Student: The target is a cyclase/dehydrase from Chthoniobacter: MNLDSQYSFKSVGASIVVSARVEEVYTHWVHVEEFPHFMGAVREIRNMEDNRFYWRVERHGKEYESELQIVLRIPNRRMAWRTISGAESSGVVGFDPLAGDKTRVSFKMKYVPGAGWEDAEELLKRVTARLENFKTYVESISALKSEARK

The starting design is a 72-residue minibinder: MFAFEFIFFGGNFSKPSFDLYEFIIEEIKEELKELKEELKENEDDEKKKEELKEEIAYAEKVLEKLEREKKQ

A model of the two together, with the target as the first chain:
Amino acid sequence: MNLDSQYSFKSVGASIVVSARVEEVYTHWVHVEEFPHFMGAVREIRNMEDNRFYWRVERHGKEYESELQIVLRIPNRRMAWRTISGAESSGVVGFDPLAGDKTRVSFKMKYVPGAGWEDAEELLKRVTARLENFKTYVESISALKSEARK
Amino acid sequence: MFAFEFIFFGGNFSKPSFDLYEFIIEEIKEELKELKEELKENEDDEKKKEELKEEIAYAEKVLEKLEREKKQ
């Protein structure tokens, strides 16, 4: 049945360059225990079987829950995920090595707008801010490692 | 997992919509294309070739699973 006009999906995408090798960047991205360092609203993350993750987040005094599943995981290259419960969405993050021990991290997400739908411009700002937080976190660790070797 | 924060709009569903399956399937097909191109570019590196073949096989299995789930 065609319901395209009432259930149109929205997309958001952004990328950043992290001054670290792709293996280091990827490793930090997949370690959920490191998220509080760049994701301040997260109250709980549980790793479940079958590459599923449970999340609980607090935003503006309200708590939200979602279950997500990693459906593709190729180390140092790409991860894709989908929601199992909560707001309907899917996403992909890609990792591309660049010259000079740098990595381009590319994020893309497709989602269904609904009640409480966030404006696409505001969502892009949040995605971008979180990518920058991740960049800052990883680069601070990488700089400490480089300094220690000298 | 970073992206998980952006999906908290509320709402419940029991199965992802067809359009989200197509989104992921298309992304995996693009990754497969890139892996196969890289395999051809590394014909003389036996270690790299083997790694790429394993990644291609894995991605193809994921794609088969998603195609099957989409039809259910």
């Amino acid at each position: 049945m065609n319901l395209d006009s009432q259930y149109s999906f929205k997309s958001v995408g952004a990328s950043i360059v992290v001054s670290a090798r792709v293996e280091e960047v990827y490793t930090h991205w997949v370690h959920v225990e490191e998220f509080p360092h760049f994701m301040g609203a997260v109250r709980e993350i549980r790793n479940m079987e079958d590459n599923r993750f449970y999340w609980r987040v607090e935003r503006h005094g309200k708590e939200y829950e979602s279950e997500l599943q990693i459906v593709l995981r190729i180390p140092n290259r790409r991860m894709a995920w989908r929601t199992i419960s909560g707001a309907e969405s899917s996403g992909v993050v890609g990792f591309d090595p660049l010259a000079g021990d740098k990595t381009r991290v590319s994020f893309k997400m497709k989602y269904v707008p609904g009640a409480g739908w966030e404006d696409a411009e505001e969502l892009l700002k949040r995605v971008t801010a979180r990518l920058e937080n991740f960049k800052t976190y990883v680069e601070s660790i990488s700089a400490l490692k480089s300094e220690a070797r000298k | 997992m970073f992206a998980f924060e952006f999906i908290f709009f509320g709402g419940n569903f029991s199965k992802p919509s067809f359009d989200l399956y197509e989104f992921i399937i298309e992304e995996i097909k693009e990754e497969l294309k890139e892996l196969k191109e890289e395999l051809k570019e590394n014909e003389d590196d036996e270690k790299k070739k083997e790694e790429l073949k394993e990644e291609i096989a894995y991605a193809e299995k994921v794609l088969e699973k998603l195609e099957r789930e989409k039809k259910q």

Where do they meet?

Tutor: The binder's N-terminal loop reaches among the target's hydrophobic residues, including W55, W81 and V127. Its two helices lie across target strands bearing L72, I74, R77 and R78. All structures and outcomes here are predictions, and real binding may differ. Each candidate is compared with the reference, the best design so far.

Student: Binder I7 contacts target L68, W81 and M109, and V62 contacts target L72. Tighter or looser predicted binding after I7S and V62I?

Tutor: Looser, by prediction. I62 keeps its partner, but S7 meets only target W117. Serine is probably too small and polar to replace isoleucine there.

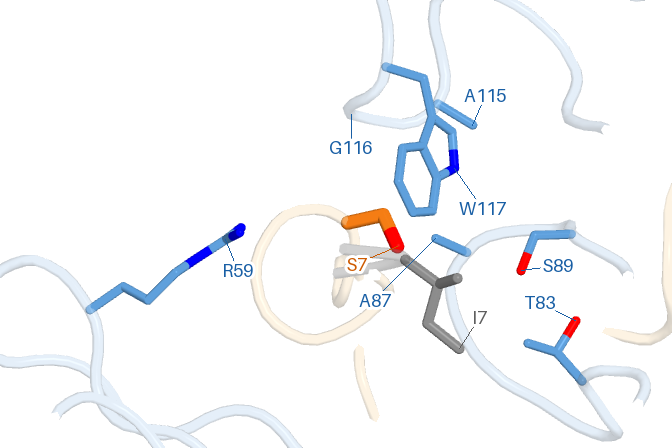
I7S near target T83, S89 and W117, with the old side chain gray, the new orange and target residues blue. In every panel, a dashed line is a polar contact in that particular model; the text goes by what most predictions agree on, which may be fewer bonds.

Student: Binder E38 forms a salt bridge with target R77, and K48 sits near that same positive charge. With E38Q and K48M, does the hold change?

Tutor: Yes, the predicted hold is far weaker. Q38 hydrogen-bonds to R77, while M48 makes no lasting contact. Losing the charge pair may outweigh any relief from repulsion.

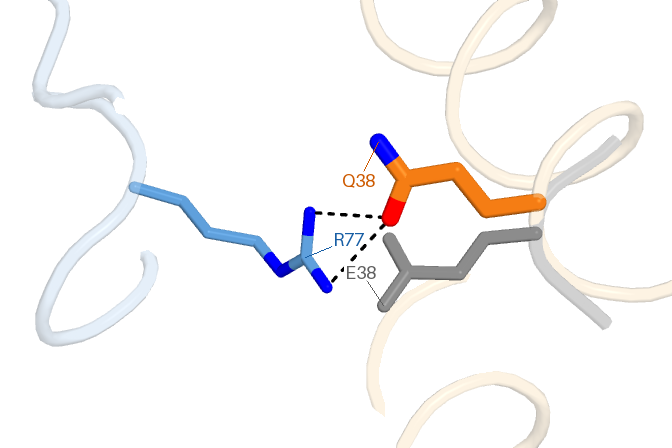
E38Q beside target R77.

Student: Binder E5 pairs with target R59, R126 and R130, while Y58 lies against target L72, R73 and I74. What's the verdict on E5D with Y58L?

Tutor: Unfavourable, with much weaker predicted binding. D5 reaches only R130, and L58 loses tyrosine's hydrogen bond to the R73 backbone and most of its packing. Both replacements may be too short.

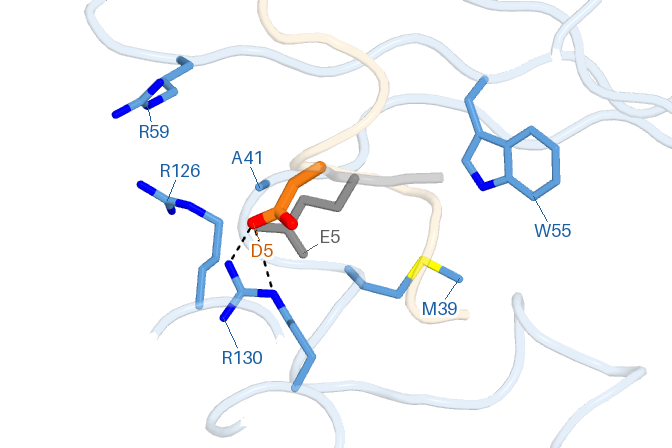
E5D with target R59, R126 and R130.

Student: Binder P16 grazes target R82, and F23 covers target S90, G91, K108 and K110. Is P16A with F23H expected to bind less well than the reference?

Tutor: Yes, far less well in the model. A16 meets target Y7, and H23 retains only K110. The smaller, more polar ring probably covers those strands poorly.

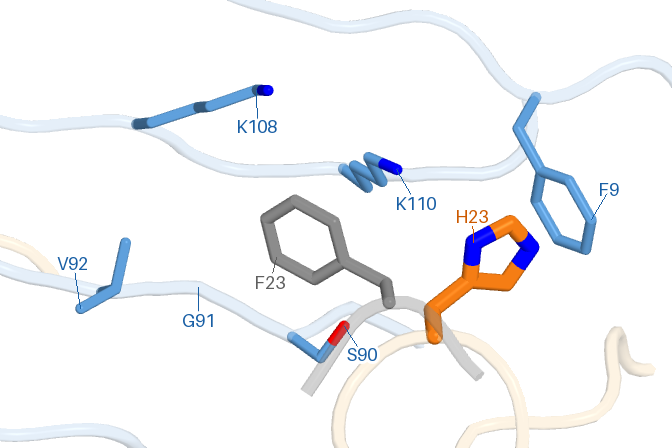
F23H near target S90, K108 and K110.

Student: Is modelled binding diminished by E5Y, at the glutamate among the target's arginines, with A59I, where alanine brushes target L72?

Tutor: Yes, predicted binding is greatly diminished. The model cannot place this binder reliably, so its contacts are unknown. Lost charge or added bulk could be responsible.

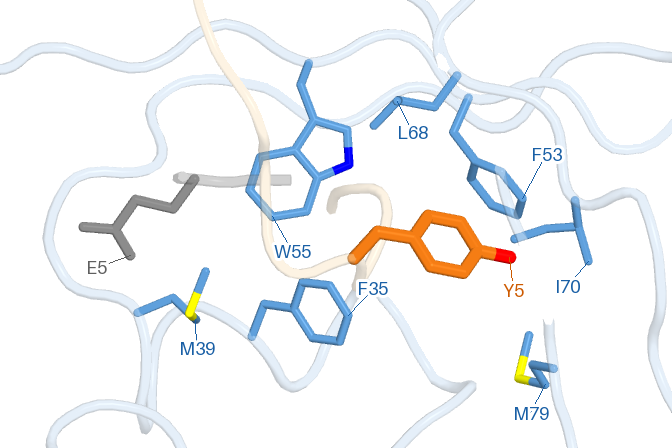
E5Y laid onto the reference pose, near target M39, F53 and W55.

Student: Binder I28 rests against target L72, and L35 against target R77. Would I28S with L35E be predicted to bind more weakly or more strongly?

Tutor: Much more weakly, by prediction, and no trustworthy pose emerges. Glutamate might seem suited to arginine, but both substitutions remove hydrophobic surface that may support the interface or the binder's fold.

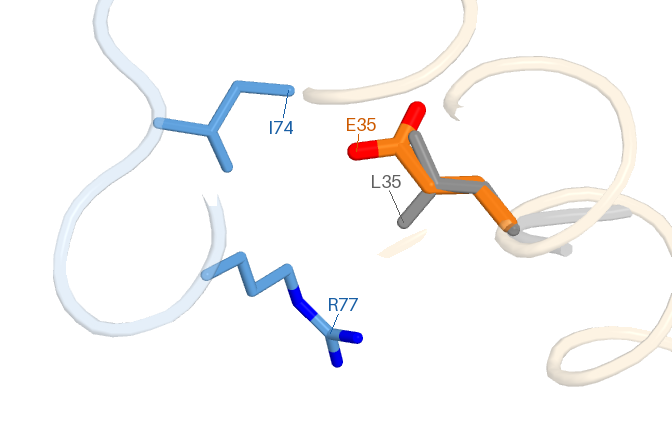
L35E laid onto the reference pose, beside target I74 and R77.

Student: Binder F8 contacts target W55, V57 and Y64, and E34 pairs with target R78. Tighter or looser after F8L and E34D?

Tutor: Neither, really, in the prediction. L8 only skims the target and D34 loses the salt bridge, suggesting that neither original interaction is essential.

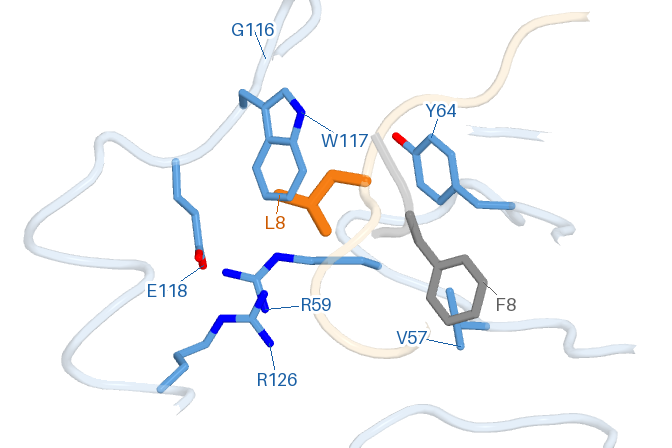
F8L near target V57, Y64 and W117.

Student: Binder F6 lies against target L123, R126, V127 and R130. If we swap in F6W, plus F8Y beside target W55, does the hold change?

Tutor: Not really; the predicted hold is much the same. W6 trades R130 for target M109, and Y8 keeps target V57 and Y64. Both sites apparently accommodate larger aromatics.

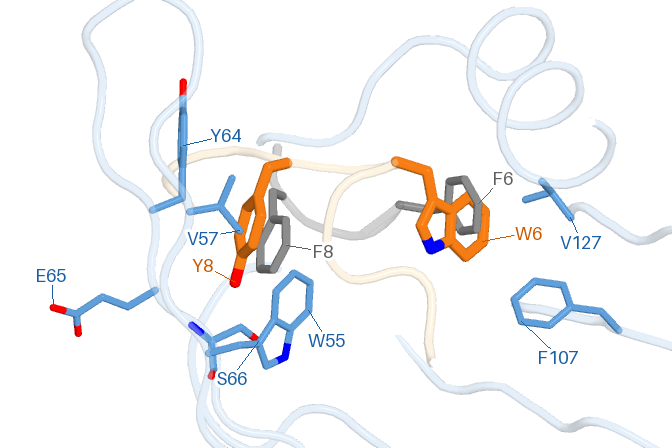
F6W and F8Y near target V57, Y64 and V127, with the old binder laid onto the new pose.

Student: What's the verdict on I28Q with L35Q, at the residues touching target L72 and R77?

Tutor: Unfavourable, with far weaker predicted binding. Q28 still touches L72 and hydrogen-bonds to target R78, but Q35 loses contact. A hydrogen bond seems poor compensation for hydrophobic packing here.

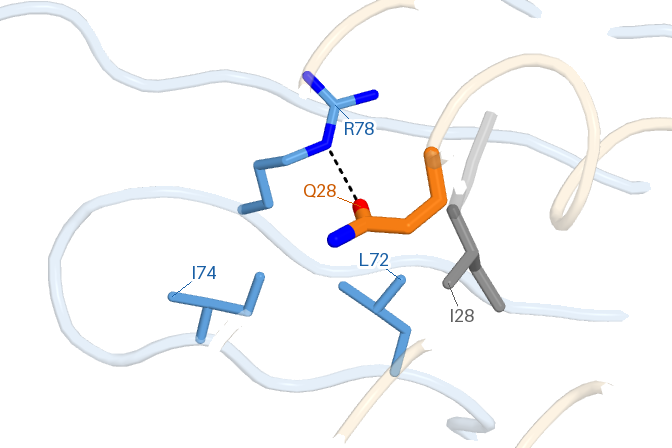
I28Q with target L72, I74 and R78.

Student: Binder G11 grazes target A87, and E27 bridges target R78 and K108. Is G11Y with E27D predicted to bind less well?

Tutor: Yes, less well, as modelled. Y11 only brushes the target loop around V112, and D27 keeps R78 but loses K108. Shorter reach could matter, as could losing glycine's flexibility.

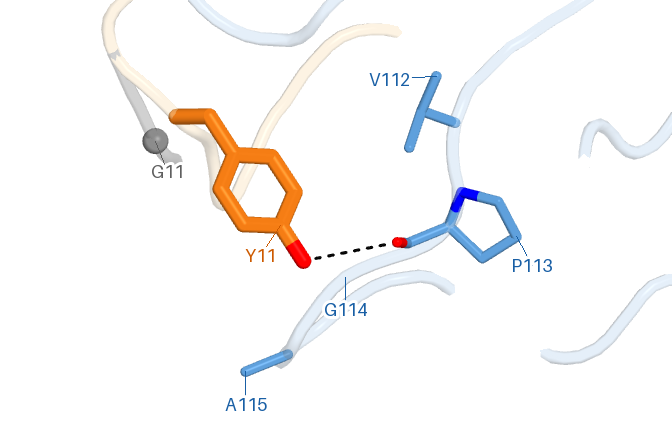
G11Y beside target V112, P113, G114 and A115.

Student: Binder I28 meets target L72, while E55 touches target I74 and pairs with R77. Is computed binding diminished by I28F with E55I?

Tutor: Yes, sharply in the prediction, with no dependable pose. Phenylalanine may crowd position 28, and isoleucine cannot form a salt bridge, but their effects cannot be separated.

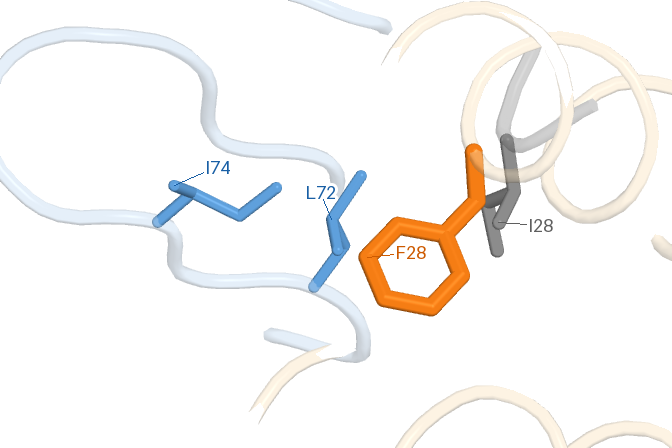
I28F with target L72 and I74.

Student: Binder D19 touches target F9, and E34 pairs with target R78. Would D19E with E34K give weaker or stronger predicted binding?

Tutor: Stronger, as modelled, so this becomes the reference. E19 still touches target F9, while K34 pairs with target D96 despite the nearby R78. That new salt bridge may help, though neither substitution appears alone.

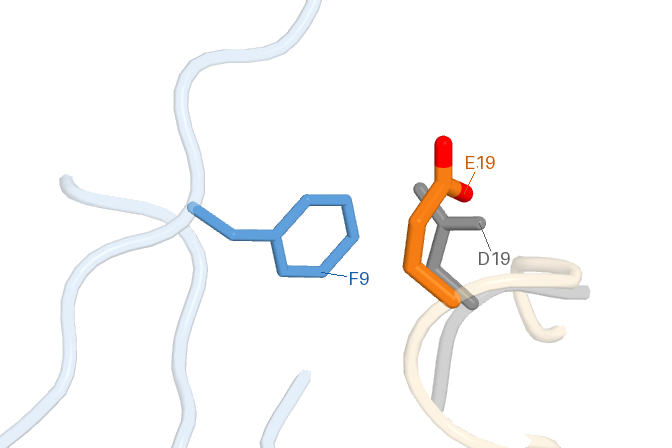
D19E beside target F9.

Student: Binder L35 leans on target R77, and E69 pairs with target R82. Tighter or looser after L35I and E69R?

Tutor: Looser, the model says. I35 keeps its contact, but R69 puts positive charge beside R82, plausibly turning attraction into repulsion.

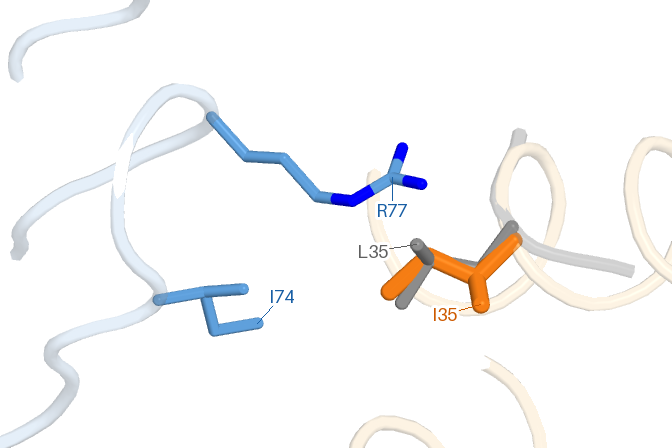
L35I with target I74 and R77.

Student: Binder M1 now touches target V30 and M79, and F6 contacts target F107, M109 and the helix around V127. Does M1F with F6V change the hold?

Tutor: Not really; it is predicted to be about the same. F1 nestles among target W29, F53 and I70, while V6 keeps only M109. The gain and loss may cancel.

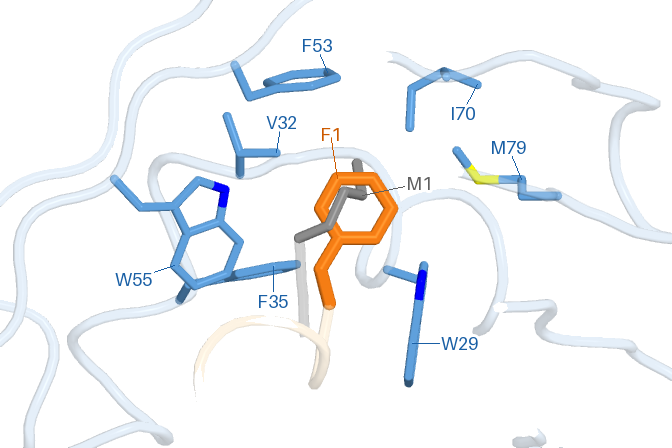
M1F among target W29, V32, F53 and I70.

Student: Binder F23 spans target S90, G91 and K108 through K110. What's the verdict on F23W, with E69V at the partner of target R82?

Tutor: Unfavourable, with weaker predicted binding. W23 keeps the same neighbours, while V69 loses contact. The missing salt bridge is a likely cause, as with E69R, though tryptophan may contribute.

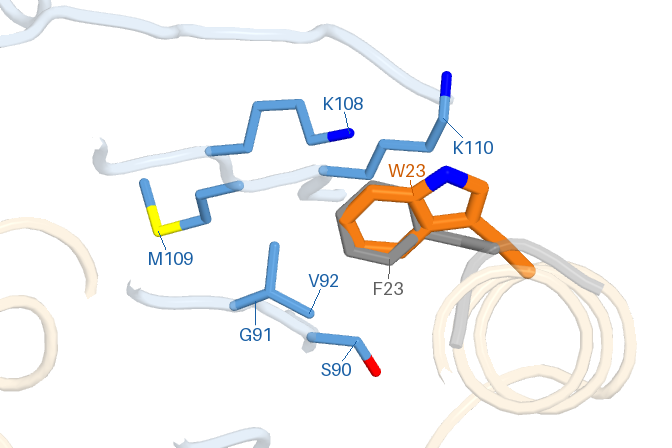
F23W over target S90, G91, K108 and K110.

Student: Binder F2 contacts target W29, M39, F107, R130 and L131, while P16 skims target E88. Is F2V with P16L expected to bind less well?

Tutor: No, it is predicted to bind better and becomes the reference. V2 keeps only W29, L16 settles against target R82, and binder I7 and F8 regain target M109 and W55. The loop may seat better, but neither substitution can take sole credit.

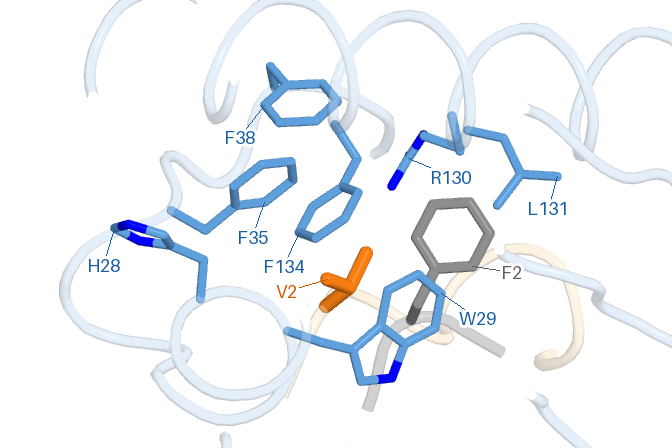
F2V near target W29, F38 and L131.

Student: Binder A3 lightly touches target W55, and G11 brushes target G86 and A87. Is predicted binding diminished by A3G with G11L?

Tutor: Yes, diminished in the model. Neither new residue maintains contact, the pose shifts, and binder E5 loses its salt bridge to target R130. Altered backbone flexibility may unsettle the loop.

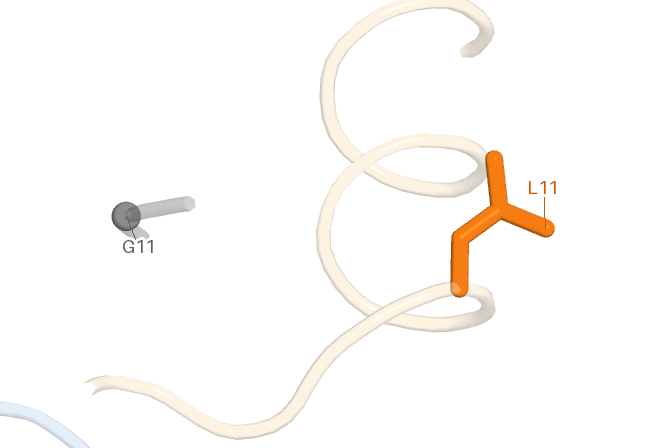
G11L, with the old binder laid onto the new pose and no target residue close enough to draw.

Student: In this reference, binder M1 touches target F53 and I70, and F6 contacts target F107, R126, V127 and R130. Would M1F with F6V now be expected to bind more weakly or more strongly?

Tutor: More weakly, the prediction says. F1 moves among target W29, F35 and F38, while V6 scarcely reaches the target. The pair was neutral earlier, so perhaps losing the ring at position 6 costs more once F2 is gone.

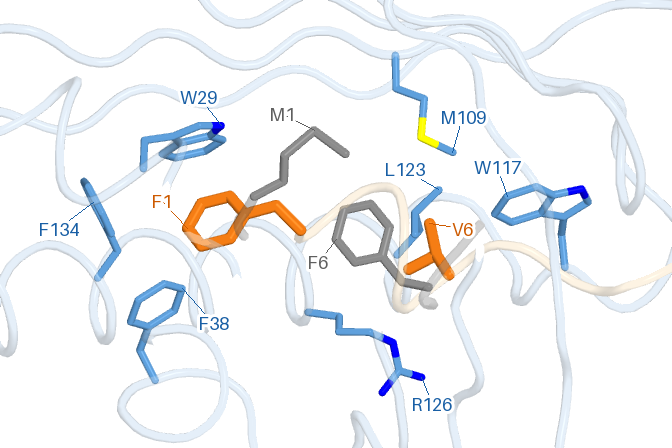
M1F and F6V near target W29, F38, L123 and R126, with the old binder laid onto the new pose.

Student: Binder A3 skims target W55, and I7 contacts target W81 and M109. Tighter or looser after A3G and I7E?

Tutor: Looser, by prediction. Both positions lose contact and the pose shifts. A charge probably suits those hydrophobic neighbours poorly, although A3G also accompanied the previous shift.

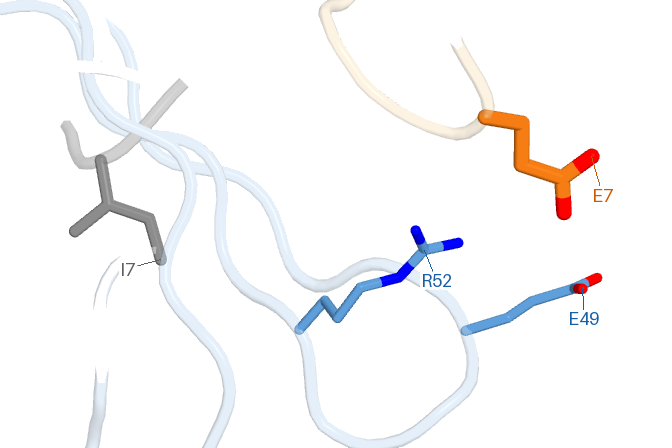
I7E near target E49 and R52, with the old binder laid onto the new pose.

Student: Which design is best overall?

Tutor: The one carrying F2V, P16L, D19E and E34K, which has a confidently modelled interface and better predicted binding than the start: MVAFEFIFFGGNFSKLSFELYEFIIEEIKEELKKLKEELKENEDDEKKKEELKEEIAYAEKVLEKLEREKKQ

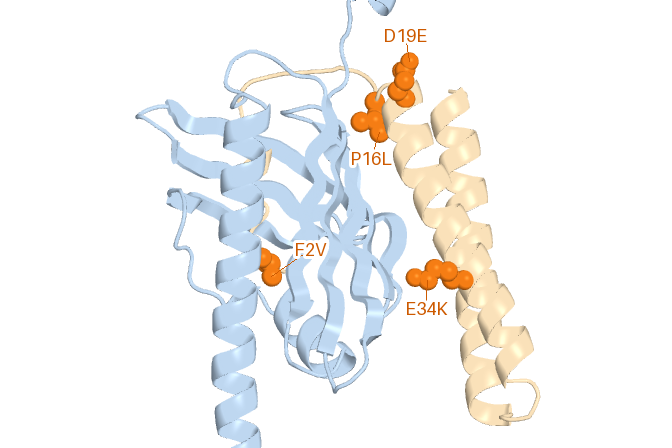
The final complex, with the target pale blue, the binder pale orange and changed side chains as orange spheres.

Student: So what does this target want from a binder?

Tutor: Since the substitutions come in pairs, single positions remain uncertain. The predictions favor hydrophobic packing bordered by acidic side chains. On the binder, keep I7 against target W81 and M109, F23 over target S90 and K110, I28 and Y58 at target L72, and L35 along target R77. Keep an aromatic at position 6, while position 8 is more forgiving.

They also favor glutamates at binder positions 5, 27, 38, 55 and 69, facing the target's arginines. Position 34 can instead offer lysine to target D96, favored together with E19, and V2 is favored together with L16.

Avoid polar residues at binder positions 7, 28 and 35, and avoid shortening, neutralizing or reversing those five glutamates. Be wary, too, of glycine at position 3 and bulk at position 11.